Student: What is the target, and where does the antibody Fv sit on it?
Target sequence: MGLQSVSRGRTHQPCAACRMLRRRCDSSCILAPYFPCDEMDKFAKVHNVFGASNVIKMIQIVEERNREDAVKALVYEATARIRDPVYGSTGAICQLQKMVQELKMQL
Starting Fv: VH: EVQLLESGGGLVQPGGSLRLSCAASGFTFDDSLMAWVRQAPGKGLEWVSRILDDGSYIHYADSVKGRFTISRDNSKNTLYLQMNSLRAEDTAVYYCAGDVDDDDDDDDYYEGGANMHWGQGTLVTVSS VL: DIQMTQSPSSLSASVGDRVTITCRASQSISDILAWYQQKPGKAPKLLIYKASSLRTGVPSRFSGSGSGTEFSLTISGLQPDDFATYYCQQSDRPVWTFGQGTKVEIK

Tutor: It is LOB domain-containing protein 3, a plant protein, possibly just one domain of it. The site includes an arginine-rich stretch from R19 to R24 and a largely helical region from A44 to S53. VH meets the arginines with several aspartates and also reaches H47 and N48, while VL covers H47 to S53. Numbering is sequential along each chain, not a standard antibody scheme. All structures and effects here are a model's predictions, plausible but untested by experiment.

Student: The first step is VH D53E+D54R+D107T+Y109E. How does it compare with the parent, the best design so far?

Tutor: Predicted binding is weaker. In CDR-H2, D53 and D54 both lose their salt bridges to target R19. In CDR-H3, E109 pairs with target R24 but gives up the tyrosine's contact with R22, and position 107 stays uninvolved. The Fv also moves. Replacing an acid with arginine near R19 looks unfavorable, but no single edit can be blamed.

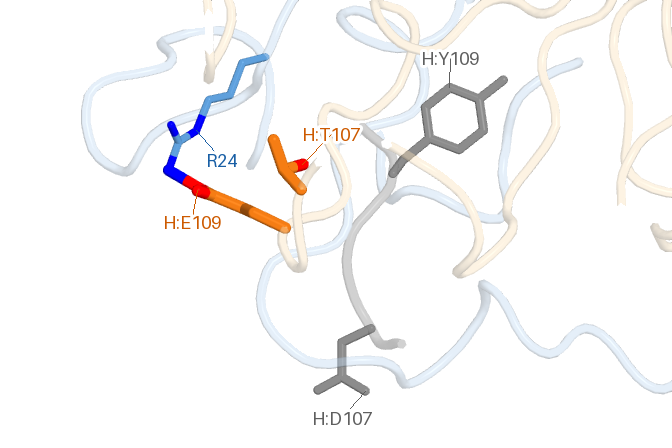
VH Y109E and D107T near target R24, with the old binder overlaid on the new pose, old side chains gray, new ones orange and target residues blue. Dashes in these pictures mark polar contacts in a single prediction; the text goes by what most predictions agree on, which may be fewer bonds.

Student: What about VL P94Y, in CDR-L3?

Tutor: That brings a large predicted loss. Tyrosine lies against target H47 and N48, as proline does, but VH Y57 and H59 lose their hydrogen bonds to those residues, and Y57 turns toward target M40 and D41. The bigger ring probably crowds a spot that both chains share.

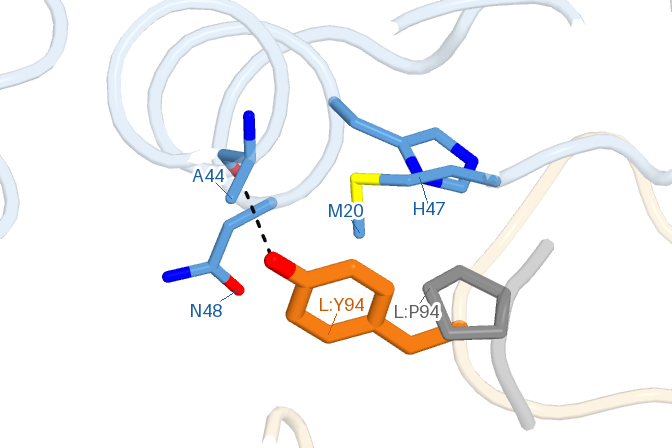
VL P94Y with target M20, A44, H47 and N48.

Student: And VH D108E, in CDR-H3?

Tutor: Predicted affinity is essentially unchanged. The aspartate rests against target R24, whereas the longer glutamate only grazes R10. The charge is kept, and the R24 contact seems dispensable.

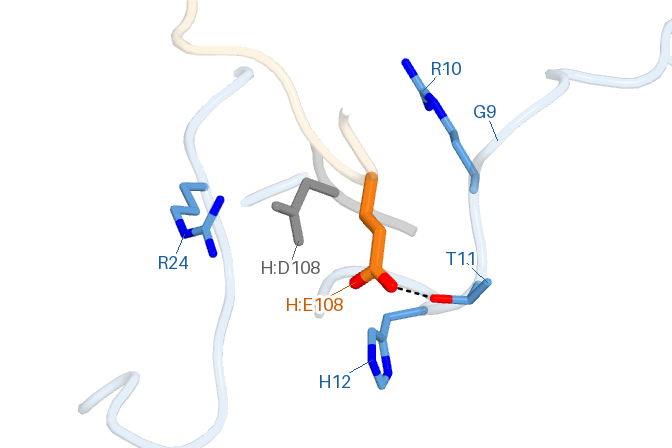
VH D108E with target R10, H12 and R24.

Student: What does VH G113P do, further along that loop?

Tutor: It is expected to enhance affinity, so this becomes the parent. Neither residue holds a lasting contact with the target here. Around target R22, however, VH D53 gains a salt bridge while VH D99 loses a backbone hydrogen bond. Proline restricts the backbone, so it may steady the loop in a useful shape.

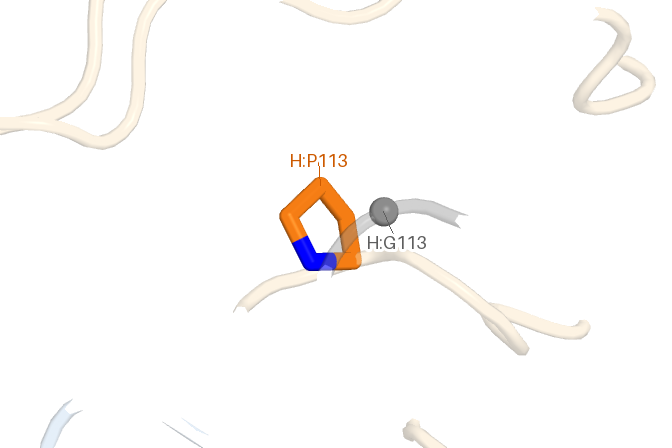
VH G113P, with no target residue near enough to draw.

Student: Next is VH S32T, in CDR-H1.

Tutor: This design is predicted to bind much worse. Both residues merely brush target R22, yet the Fv shifts and VH G112 loses its backbone hydrogen bond to that arginine. Threonine's extra methyl may disturb the surrounding loops, though its own contacts don't explain so large an effect.

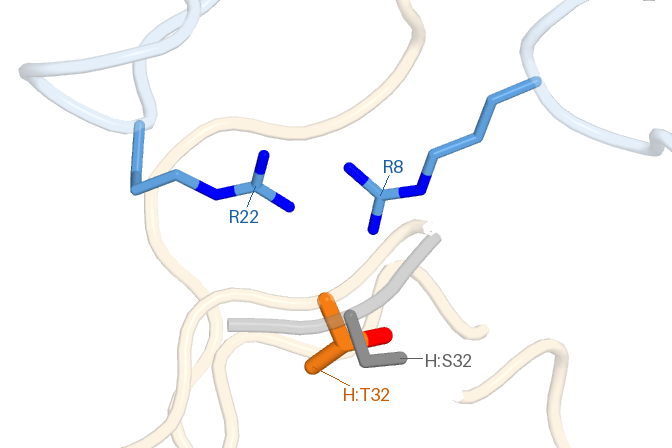
VH S32T with target R8 and R22.

Student: How does its neighbor fare, with VH L33I?

Tutor: Predicted affinity is far lower. Leucine sits against target R22, while isoleucine only skims R19, M20 and R22. The binder moves, breaking the links from VH D31 and D53 to R22 and from D54 to R19. Isoleucine is similarly hydrophobic but branches closer to the backbone, so shape is the likely problem.

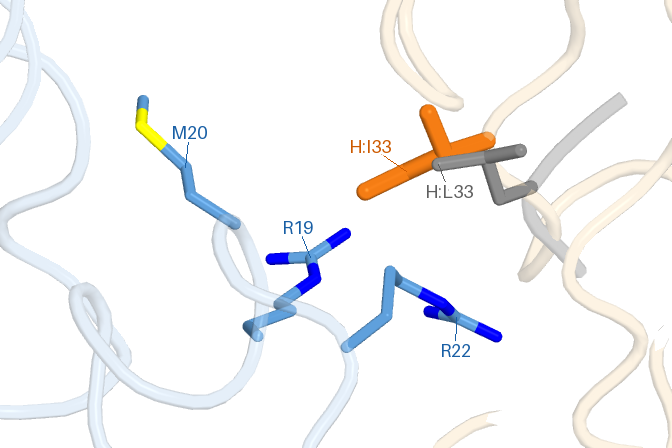
VH L33I with target R19, M20 and R22.

Student: And VH D99P, at the base of CDR-H3?

Tutor: Predicted binding is much weaker. The aspartate's salt bridge to target R22 disappears, and proline offers no contact in return. As the Fv repositions, VH D31, D53 and D54 lose bonds to R22 or R19, and new VL contacts with R23 and R24 don't compensate. Both the missing charge and the constrained backbone could contribute.

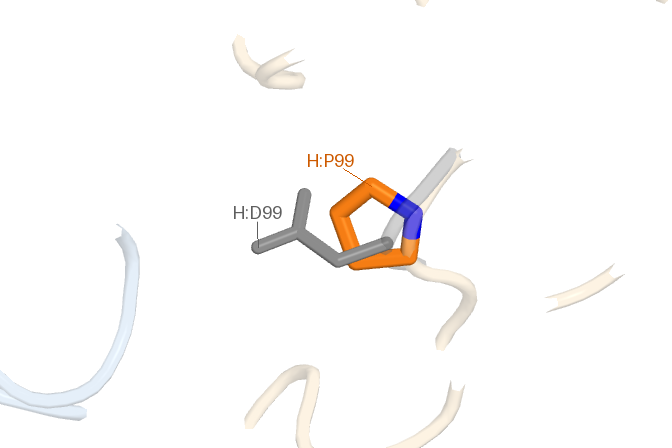
VH D99P, with the old binder overlaid on the new pose and no target residue close enough to show.

Student: What happens with VH G112V?

Tutor: It is expected to reduce affinity sharply. Glycine makes a backbone-to-backbone hydrogen bond with target R22. Valine instead meets P14 in an altered pose, and VH D31, L33 and D53 lose their hold on R22. That close approach probably needs glycine's small size or backbone freedom.

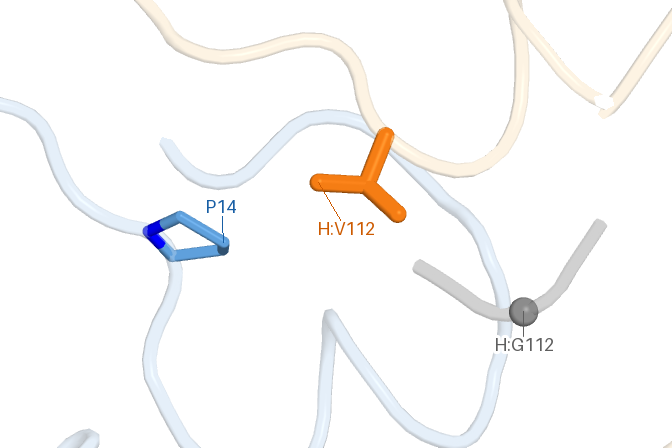
VH G112V and target P14, with the old binder superimposed on the new pose.

Student: Then comes VH D104I, in the acidic run of CDR-H3.

Tutor: Predicted binding stays about level. Neither side chain engages the target consistently, which may be why such a drastic chemical swap is tolerated. The parent keeps D104.

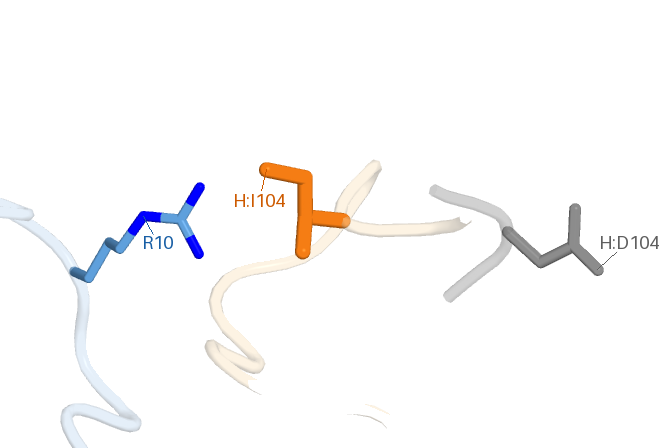
VH D104I and target R10, with the old binder overlaid on the new pose.

Student: How about VH L52Q+D107N+Y110Q with VL R93Q?

Tutor: Together they give a large predicted loss. VH Q52 still contacts target M20, and position 107 remains marginal. VH Q110 loses the tyrosine's backbone hydrogen bond to target R23, while VL Q93 loses the arginine's bond to the F50 backbone and its close fit against F50 and G51. The Fv moves, and VH D53 and G112 let go of R22. The individual contributions can't be separated.

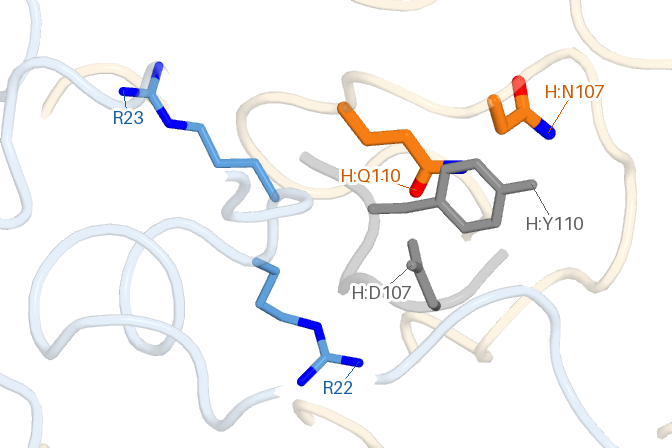
VH Y110Q and D107N with target R22 and R23, the old binder overlaid on the new pose.

Student: What does VL I32W do, in CDR-L1?

Tutor: Predicted binding is stronger, and the edit joins the parent. Isoleucine hardly reaches target A52 and S53, whereas tryptophan nestles against L21, R23 and A52. Its broad ring suits those nonpolar side chains and the arginine's hydrocarbon stem, apparently filling space between the two parts of the site.

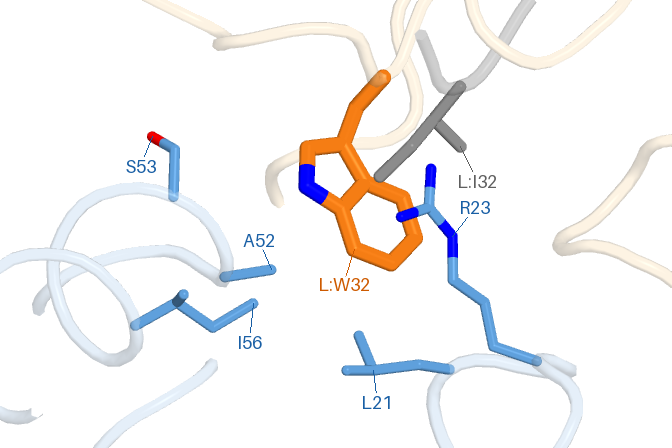
VL I32W with target L21, R23, A52 and S53.

Student: And VL S30G, in the same loop?

Tutor: There is no clear change in predicted affinity, so it isn't adopted here. Either residue touches target S53 only lightly. VL S28 loses a hydrogen bond to S53, while VL W32 gains contact with it and VH D101 pairs with target R10. The serine hydroxyl seems to add little.

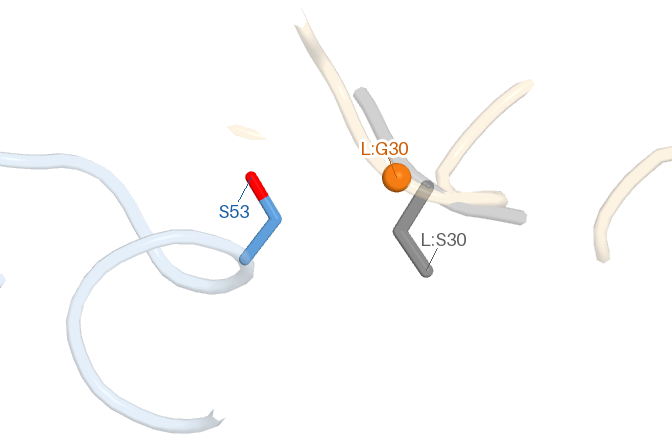
VL S30G beside target S53.

Student: What about VH D108G?

Tutor: It is predicted to bind about as well as the parent, which stays. Glycine replaces a glancing contact with target R10 with a backbone hydrogen bond, and VH D101 and Y110 also gain contacts, without net benefit. Since glutamate is tolerated too, this side chain appears to matter little.

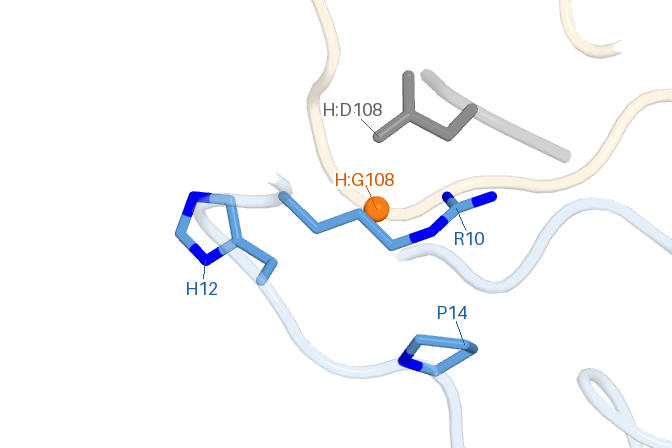
VH D108G with target R10, H12 and P14, the old binder overlaid on the new pose.

Student: How does VH D53L turn out?

Tutor: Predicted affinity is lower. The aspartate forms salt bridges with target R19 and R22, while leucine can only lean on R19. VH D54 also loses R19, though VH D31 picks it up, and VH Y57 leaves target H47. Nonpolar contact seems a poor substitute for a negative charge between these arginines.

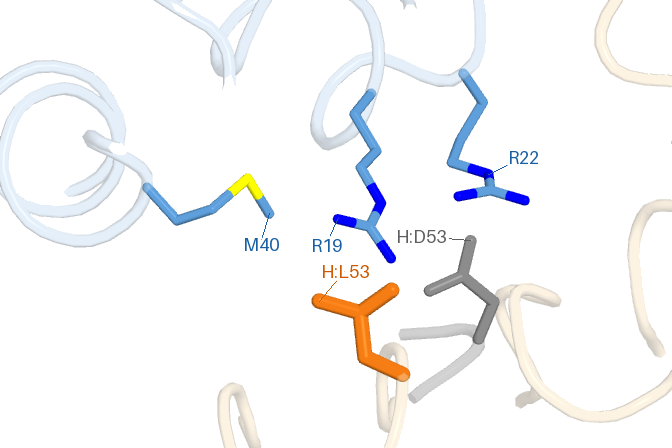
VH D53L with target R19, R22 and M40.

Student: Next is VH N115L+M116F with VL S30G+R93K.

Tutor: The combination is a predicted gain, and all four edits carry forward. VH 115 and 116 stay clear of the target before and after. VL G30 now hydrogen-bonds to target S53 through its backbone. VL K93 keeps the arginine's fit against F50 and G51 and its bond to the V49 backbone, though not the bond to F50. VH Y109 gains contact with R23, while VH L52 loses M20 and R22. S30G alone is neutral in the previous parent, and the contacts don't reveal which edits help.

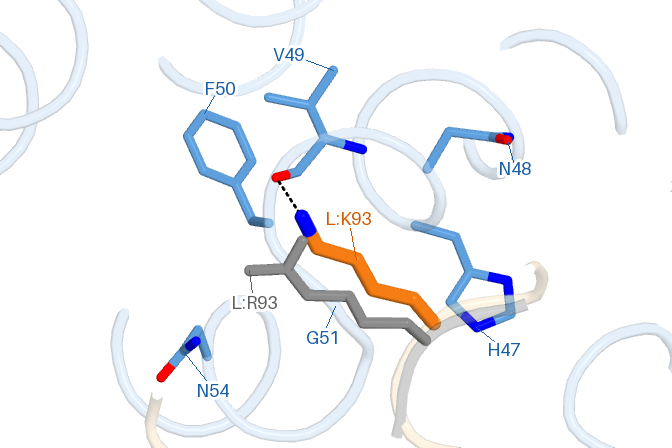
VL R93K with target V49, F50, G51 and their neighbors.

Student: And VH Y110F?

Tutor: Predicted binding hardly moves, so tyrosine stays. It skims target R22, R23 and R24, whereas phenylalanine settles against R10 and R22 as VH Y109 loses R23. The hydroxyl appears unnecessary, and the contact changes may cancel out.

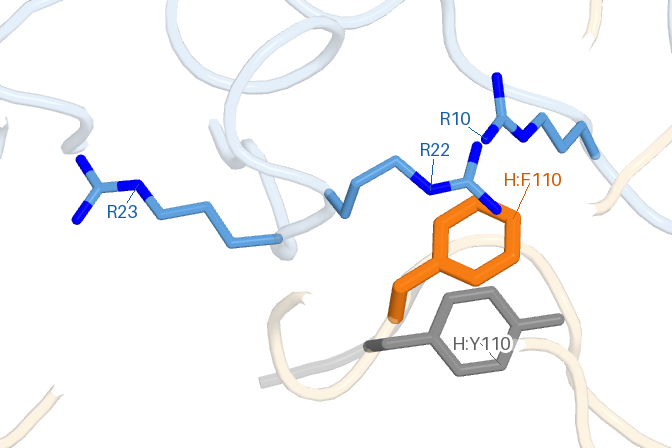
VH Y110F with target R10, R22 and R23.

Student: What about VL D92A, in CDR-L3?

Tutor: This design is predicted to bind worse. Alanine retains the backbone hydrogen bonds with target H47 and A52. It loses the aspartate's side-chain bonds to S53 and to the A52 and S53 backbone, along with close contact at G51 and S53. A short carboxylate accepts such bonds well and a methyl cannot, which probably explains the loss.

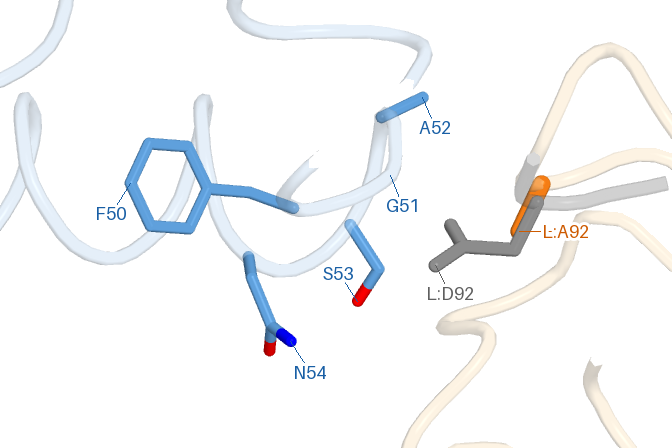
VL D92A with target G51, A52, S53 and their neighbors.

Student: Which design is best overall?

Tutor: The one carrying VH G113P+N115L+M116F and VL S30G+I32W+R93K. It is predicted to bind far better than the start, with a confidently modelled interface.
Final Fv: VH: EVQLLESGGGLVQPGGSLRLSCAASGFTFDDSLMAWVRQAPGKGLEWVSRILDDGSYIHYADSVKGRFTISRDNSKNTLYLQMNSLRAEDTAVYYCAGDVDDDDDDDDYYEGPALFHWGQGTLVTVSS VL: DIQMTQSPSSLSASVGDRVTITCRASQSIGDWLAWYQQKPGKAPKLLIYKASSLRTGVPSRFSGSGSGTEFSLTISGLQPDDFATYYCQQSDKPVWTFGQGTKVEIK

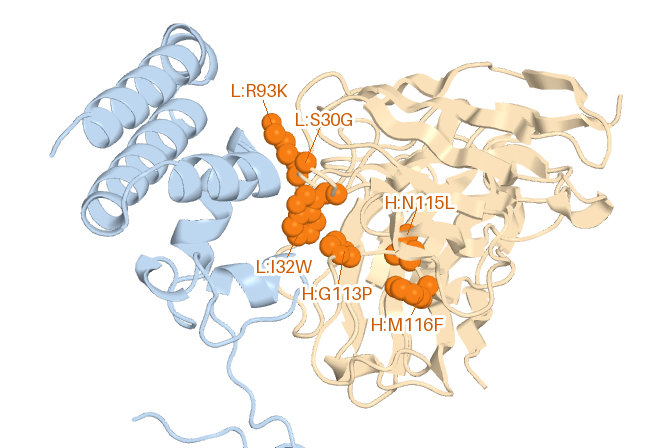
The final complex, with the target pale blue, the binder pale orange and side chains that differ from the start as orange spheres.

Student: So what does this target want from a binder?

Tutor: The predictions favor a close, acidic setting for target R22 and neighboring R19. VH D53 and D99 pair with R22, and D53 and D54 with R19. Leucine at VH 33 supports R22, while glycine at 112 and the D31 backbone hydrogen-bond to it. Serine is preferred over threonine at VH 32, and proline over glycine at 113, where it rests against R22 in the final model.

Across the rest of the site, they favor a large aromatic at VL 32 against target L21 and A52, aspartate at VL 92 for A52 and S53, and compact proline at VL 94, leaving VH Y57 and H59 to bond with H47 and N48. Lysine or arginine at VL 93 can reach the target backbone around V49.

VH 104, 108 and 110 and VL 30 tolerate the single edits tried, with little predicted benefit. The changes to avoid are removing the acids that meet R19, R22 or S53, putting side chains that branch near the backbone at VH 32, 33 or 112, and adding bulk at VL 94.